Redesigning a nanobody against a bacterial PepSY domain-containing protein

The target, a bacterial PepSY domain-containing protein: MTVTVLEAVEDMLRSTYQQGKWTDGQRFFVQVRAYLGSQVHIRLHNMETGVTYDRLYDLSTGQVVAEHERASR

The starting nanobody, numbered sequentially along its chain: QVQLQESGGGSVQAGGSLTLSCAASGYTGSIRLMGWFRQAPGKENEGVAAIIRRTGRPTYADSVKGRFTISRDNAKDTVYLRMNSLKPEDTAIYYCASITLDLLRLLVSSYWGQGTQVTVSS

Modelled complex:
Amino acid sequence: MTVTVLEAVEDMLRSTYQQGKWTDGQRFFVQVRAYLGSQVHIRLHNMETGVTYDRLYDLSTGQVVAEHERASR
Amino acid sequence: QVQLQESGGGSVQAGGSLTLSCAASGYTGSIRLMGWFRQAPGKENEGVAAIIRRTGRPTYADSVKGRFTISRDNAKDTVYLRMNSLKPEDTAIYYCASITLDLLRLLVSSYWGQGTQVTVSS
């Protein structure tokens, strides 16, 4: 099932919410990069802690192909 | 800035029901998701339920599936959490939370309400 970039961003927001990654007043910067063949990389960068959450979505299937959490330095 | 007001908390016996409400005000057009967290004493916050504003798609923690129902009224910018078959383990402070997305700034922000106590006695 195909999905849009916005739908993928919303899915990532829902997933991080479900995982308890949000606190009151927390802000994330969103970065999106499209690749050939329908893949999109979405990064949520926590502006307070520097932690990043990264996902690679396949928009043609709506599936998460890869994901990674990186602690701040 | 989004402001959230919870209501509907209280005390009930195990097996009982409560419905929580949360009204959003301020710049609500940027809200992408609303939902509920809970925190019991000595425990980490748990995401209980959330609803995507655009589609109405709900999601639930495994611990509440089949017992809790989240719903929305977009005209009132309000979400509801209907809690049935309550257990003592559901005792917690329940926070309404929203997640906004500003597409011009590429900024996502979380705003929480003040919390409402739910107490379930055995």

All structures and binding outcomes here are computed predictions, and none has been measured.

Does A50L make the binder bind the target better?

Prediction: No, it binds far worse. The binder's Ala50, in CDR2, rests against Tyr17 on the target's helix. With leucine there, no reliable complex emerges, which suggests too little room for a larger side chain.

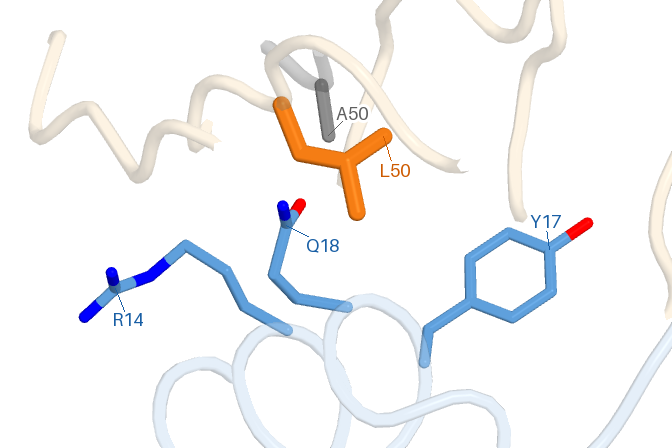
A50L near target Arg14, Tyr17 and Gln18, with the old side chain gray, the new one orange and target residues blue. Only one of the repeated predictions is pictured each time, with dashes for its possible hydrogen bonds; the text counts only contacts that most of the models share.

How does Y111T change affinity for the target?

Prediction: It probably raises it. Tyrosine and threonine at this CDR3 position both just graze target Asp24, so local contacts do not explain the gain. Elsewhere, binder Ile52 and Leu107 gain contact with target Arg14 and Phe29, respectively, and binder Thr59 hydrogen-bonds to target Gln18. Y111T is carried forward.

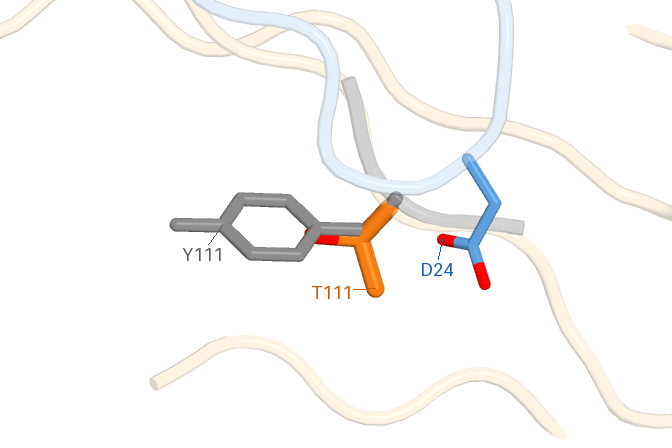
Y111T beside target Asp24.

Is G35W with R57Q a good or bad idea for binding?

Prediction: A bad idea; binding drops sharply. The binder's Gly35, in CDR1, lies just within reach of target Tyr17, while its Arg57, in CDR2, forms a salt bridge with target Asp11. The variant has no dependable pose. Tryptophan may crowd Tyr17, though this trial cannot separate the substitutions.

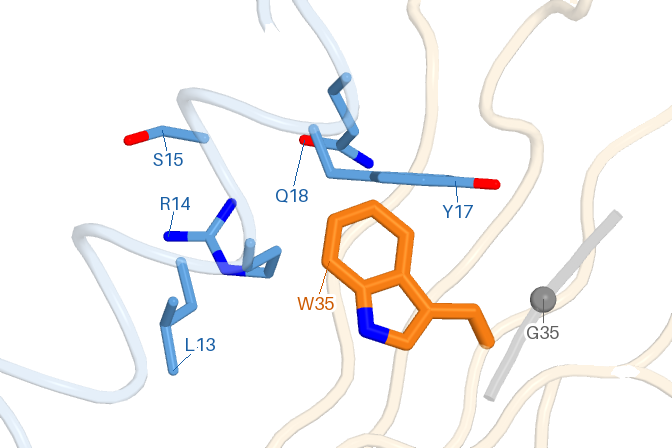
G35W with target Leu13, Arg14, Tyr17 and Gln18.

Is the L101R, S109G variant a stronger or weaker binder than the best design so far?

Prediction: Much weaker. In CDR3, Leu101 brushes target Leu6 and Val30, and Ser109 leans on target Arg27. No convincing complex forms after the change. A charge beside hydrophobic residues could be costly, as could a glycine that loosens the backbone.

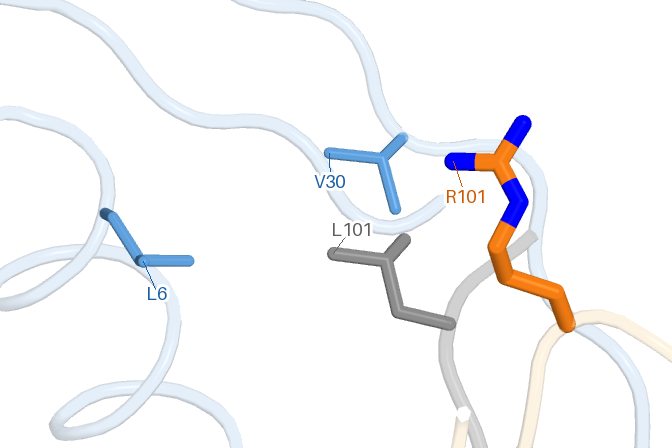
L101R, laid onto the earlier design's pose, near target Leu6 and Val30.

Which direction does binding move with R54Y and L106F?

Prediction: Steeply downward. The binder's Arg54, in CDR2, forms salt bridges with target Glu7 and Glu10, and its Leu106, in CDR3, pairs backbone to backbone with target Val30. The variant cannot be placed with confidence. Either aromatic ring might fit poorly, but the cause is unresolved.

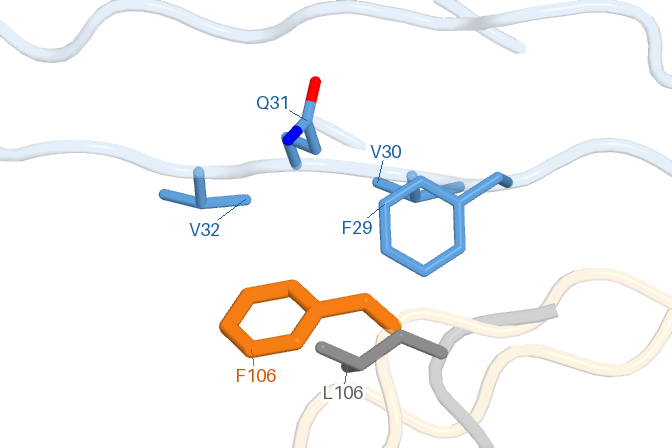
L106F near target Phe29, Val30, Gln31 and Val32.

Does R32K improve recognition of the target?

Prediction: No, recognition worsens. Lysine keeps the positive charge at this CDR1 position and, like arginine, only skims target Leu6, Glu10 and Leu13. The contacts leave the loss unexplained.

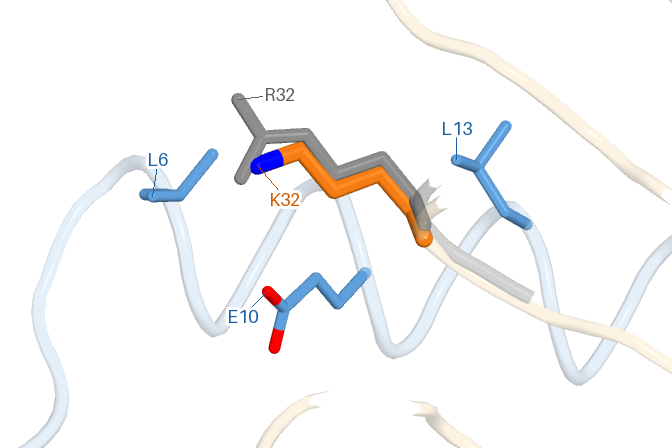
R32K near target Leu6, Glu10 and Leu13.

Do G35L and R105Y make the binder bind better?

Prediction: No, it binds far worse. Binder Leu35 presses on target Tyr17 and Gln18, but the binder's Leu33 and Ala50 lose contact with Tyr17, and its Trp36 backbone loses a hydrogen bond to it. In CDR3, residue 105 remains marginal to target Phe29. As with G35W, added bulk plausibly disturbs the seating of Tyr17, although neither substitution at 35 is tested alone.

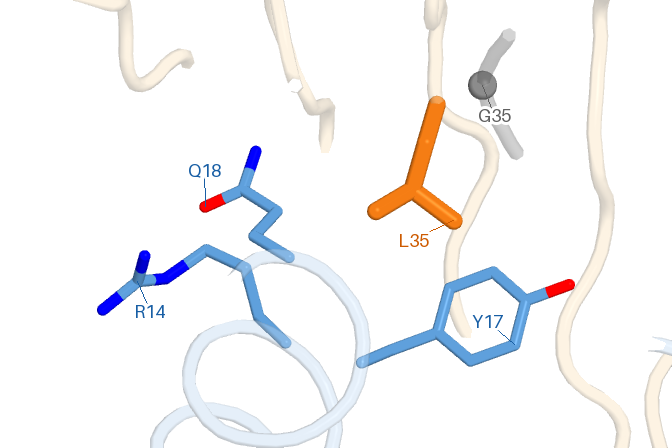
G35L with target Arg14, Tyr17 and Gln18.

How do T59E and I99Y change affinity?

Prediction: They probably lower it greatly. Thr59, in CDR2, touches target Arg14 and hydrogen-bonds to Gln18. Ile99, in CDR3, nestles against the target's Leu13, Tyr17 and Trp22. The variant yields no trustworthy pose, perhaps because tyrosine overfills that hydrophobic patch or glutamate disrupts the hydrogen bond.

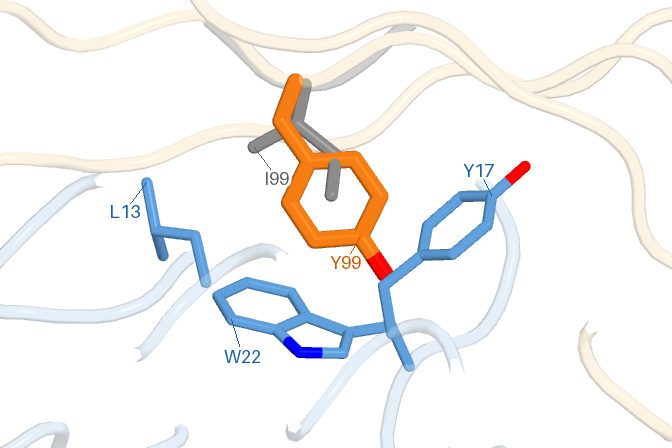
I99Y with target Leu13, Tyr17 and Trp22.

Is pairing L107F with S109E a good or bad idea?

Prediction: A good idea; affinity rises. Binder Phe107 keeps leucine's contact with target Phe29 and also reaches Arg27, while binder Glu109 adds a salt bridge to Arg27 that serine could not make. A broad ring and a negative charge appear to suit the aromatic and basic side chains of this target strand. Their separate shares are unknown, and both are carried forward.

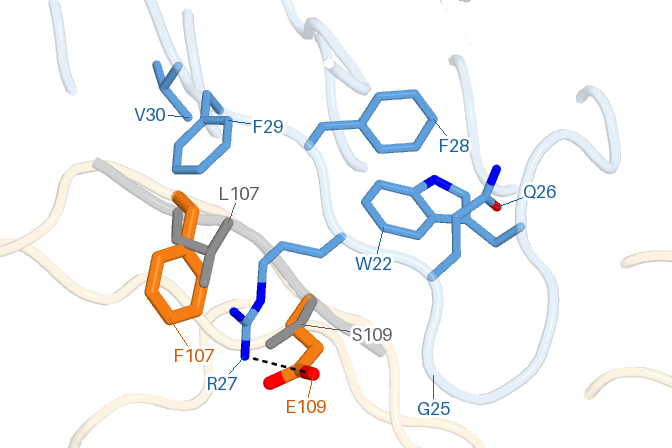
L107F and S109E along the target strand bearing Arg27, Phe28 and Phe29.

Is the L101D, R105Y variant stronger or weaker than the best design so far?

Prediction: Far weaker. Binder Asp101 gives up leucine's light contact with target Leu6 and Val30, and Tyr105 stays peripheral to target Phe29. Some contacts form elsewhere, but binder Leu33 and Ile99 leave target Leu13, and the Ala49 backbone loses its hydrogen bond to target Tyr17. Charge at 101 is again a suspect, though R105Y has also featured in an earlier loss.

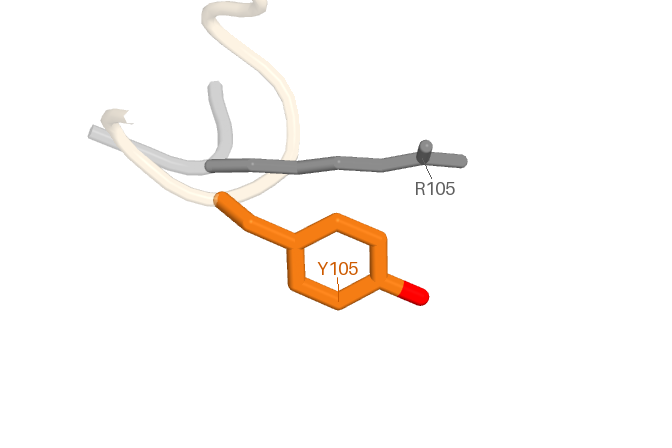
R105Y, with no target residue close enough to be drawn.

Which way does binding move with L106H and S110G?

Prediction: Downward. Binder His106 retains the backbone pairing with target Val30 and adds contact with Phe29. Binder Gly110 keeps its backbone bonds to target Gly25 and Gln26, but lacks serine's contact with Trp22 and its side-chain hydrogen bonds to the Thr23 and Gln26 backbone. The missing hydroxyl is a likely contributor.

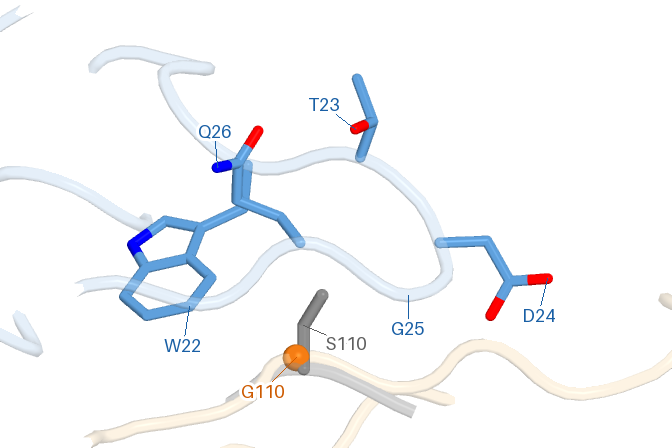
S110G beside target Trp22, Thr23, Gly25 and Gln26.

Do I52T and R57S improve recognition?

Prediction: No, recognition is about the same. In CDR2, Thr52 keeps isoleucine's contact with target Glu10 and adds Arg14. Ser57 removes a positive charge near target Arg14 but hardly touches it. These modest changes may matter little or cancel out, and neither is kept.

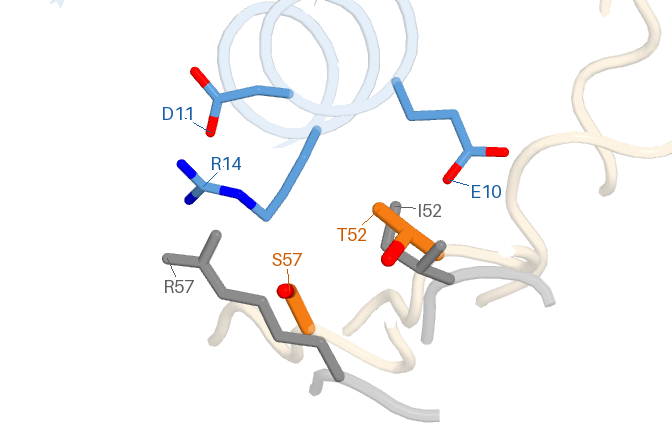
I52T and R57S near target Glu10, Asp11 and Arg14.

Does R57D make the binder bind better?

Prediction: No, binding stays about level. Reversing the charge near target Arg14 might seem helpful, but binder Asp57 makes no lasting contact with the target. Position 57 appears to contribute little in this design, and arginine stays.

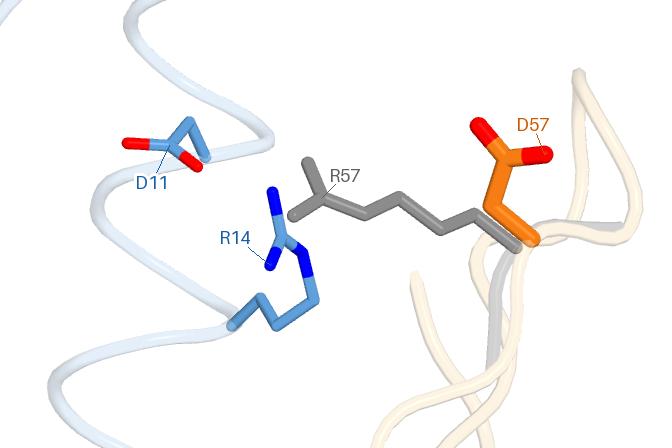
R57D near target Asp11 and Arg14.

How does S110T change affinity?

Prediction: It probably lowers it substantially. Binder Thr110 still touches target Trp22 and hydrogen-bonds to the nearby target backbone. However, its own backbone no longer pairs with target Gly25, and binder Glu109 loses the salt bridge to target Arg27. The extra methyl group seems enough to upset this close-fitting turn.

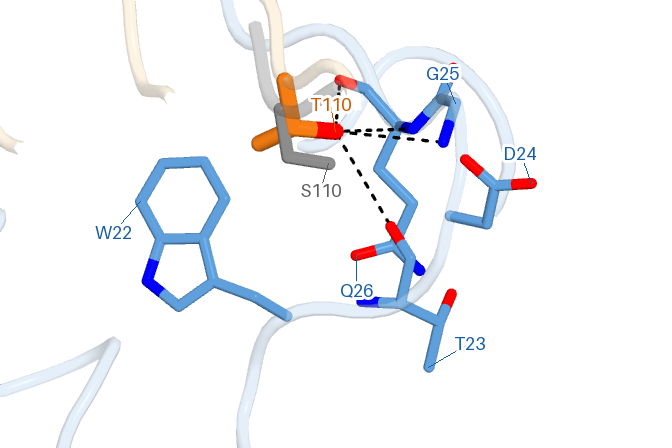
S110T beside target Trp22, Thr23, Gly25 and Gln26.

Is L106I with F107E a good or bad idea?

Prediction: A bad idea; binding falls a long way. Binder Ile106 keeps the backbone pairing and adds packing with target Val30. Binder Glu107 touches target Phe29 and Met47 but leaves Arg27. The binder's Glu109 salt bridge disappears, as does the Ser110 side-chain bond to target Gln26. A charge may be a poor replacement for the ring on this largely hydrophobic surface, though Ile106 could share the blame.

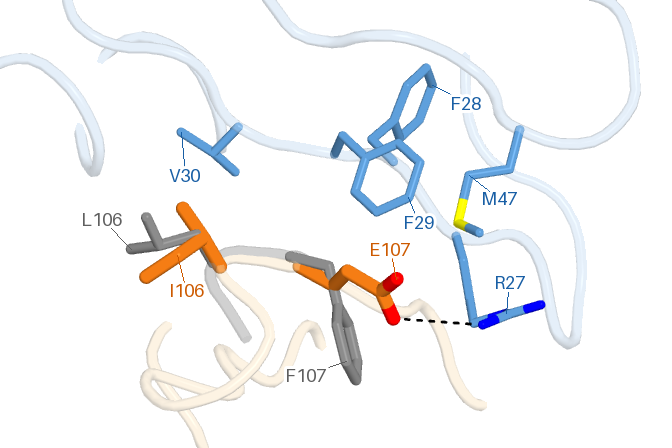
F107E and L106I with target Arg27, Phe29, Val30 and Met47.

Is the E109D variant stronger or weaker than the best design so far?

Prediction: Weaker. Binder Asp109 preserves both the packing and the salt bridge with target Arg27, while binder Leu33 loses contact with target Leu13. The shorter side chain may force a less comfortable fit, but the contacts give no clear reason.

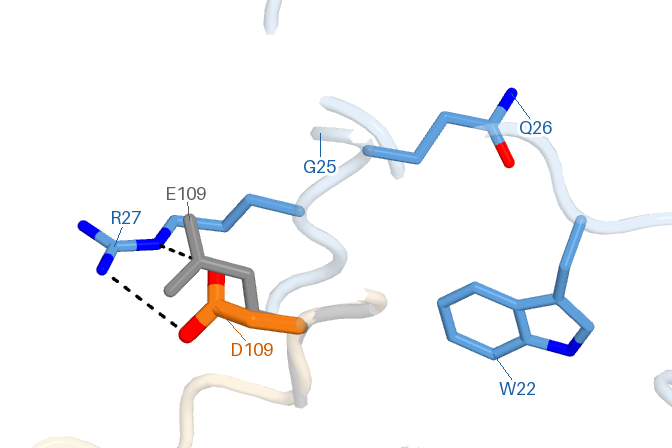
E109D near target Gln26 and Arg27.

Which direction does binding move with R57E and I99L?

Prediction: Downward. Binder Glu57 holds no stable target contact. Binder Leu99 meets the same target residues as isoleucine, Leu13, Tyr17 and Trp22, but binder Val108 loses its packing against target Phe28 and Val30. Since R57D is neutral, the altered branching at 99 is the likelier cause.

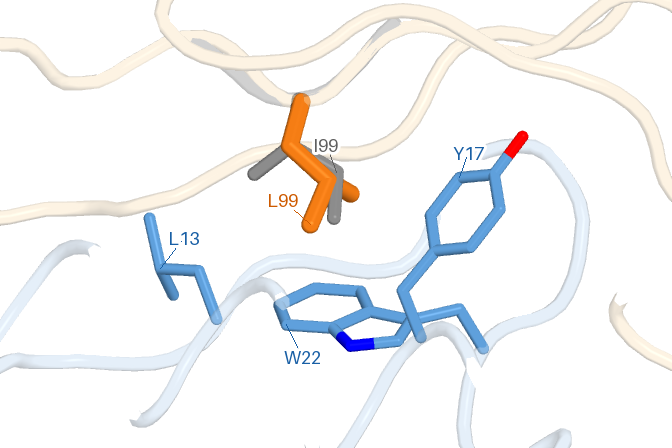
I99L with target Leu13, Tyr17 and Trp22.

Do I52T and R54I improve recognition?

Prediction: Yes, recognition improves. Binder Ile54 gives up arginine's salt bridges to target Glu7 and Glu10, but lies against Leu6, Glu7 and Glu10 and hydrogen-bonds to Glu10 through its backbone. Binder Thr52 adds contact with target Arg14, the Arg53 backbone bonds to target Glu10, and Thr55 meets target Glu7. CDR2 seems to settle closer to the helix, outweighing the lost charge pairing. I52T brings no gain alongside R57S, which points toward R54I or the combination. Both are carried forward.

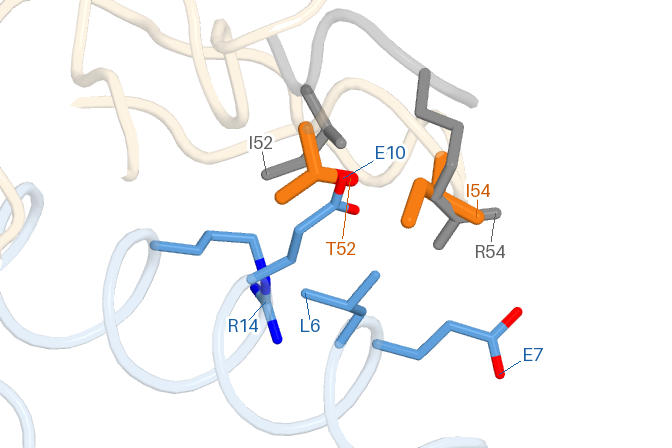
R54I and I52T with target Leu6, Glu7, Glu10 and Arg14.

Do T52G and F107I make the binder bind better?

Prediction: No, it binds worse. Binder Gly52 loses target Arg14 and scarcely reaches Glu10. Binder Ile107 touches target Arg27 and Met47 but no longer Phe29, and the Glu109 salt bridge breaks. That bridge also vanishes in the F107E variant, hinting that the ring helps position target Arg27, though either substitution could account for this loss.

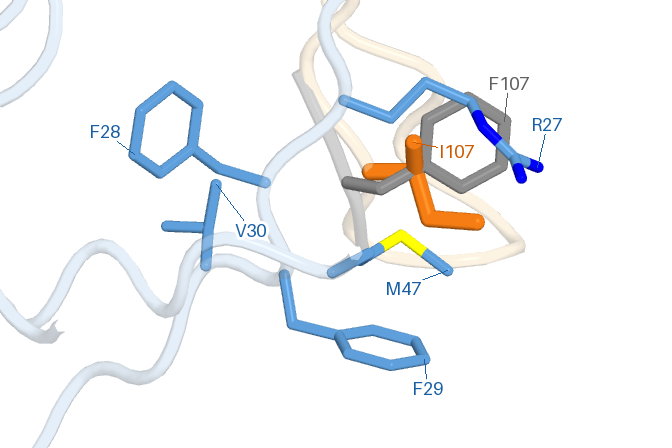
F107I with target Arg27, Phe29 and Met47.

The best design overall carries I52T, R54I, L107F, S109E and Y111T. It is predicted to bind far better than the starting nanobody, with a confidently modelled interface.

Its sequence: QVQLQESGGGSVQAGGSLTLSCAASGYTGSIRLMGWFRQAPGKENEGVAAITRITGRPTYADSVKGRFTISRDNAKDTVYLRMNSLKPEDTAIYYCASITLDLLRLFVESTWGQGTQVTVSS

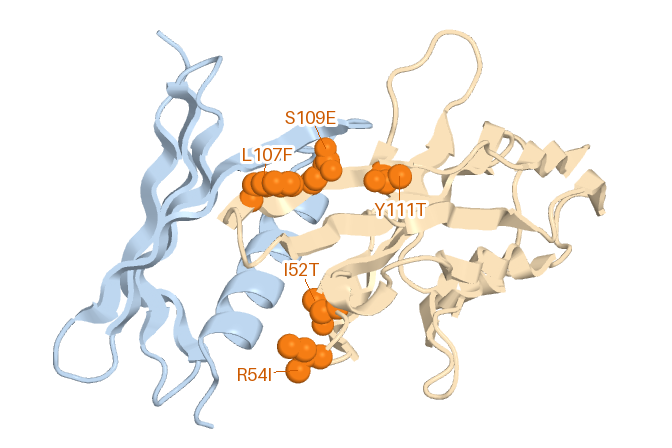
The final complex, with the target pale blue, the binder pale orange and side chains that differ from the start as orange spheres.

What does this target want from a binder?

Along the target's helix, the predictions favor a snug site for Tyr17, lined by binder Leu33, Phe37 and Ala50, with hydrogen bonds from the Trp36 and Ala49 backbone. Positions 35 and 50 are best left small. They also favor compact Thr52 and Ile54 near target Glu10, Arg32 over lysine, and Ile99 against target Leu13 and Trp22. Position 57 tolerates several side chains.

Along the target's strand, the predictions favor CDR3 backbone pairing through positions 106, 108 and 110. The preferred side chains are hydrophobic Leu106 and Val108, aromatic Phe107 over target Arg27 and Phe29, glutamate rather than aspartate at 109, and the small hydroxyl of Ser110, followed by threonine rather than tyrosine at 111.

The predictions argue against bulk around target Tyr17, any reshaping of binder Ser110 and, less certainly because those substitutions come in pairs, charge at binder positions 101 or 107.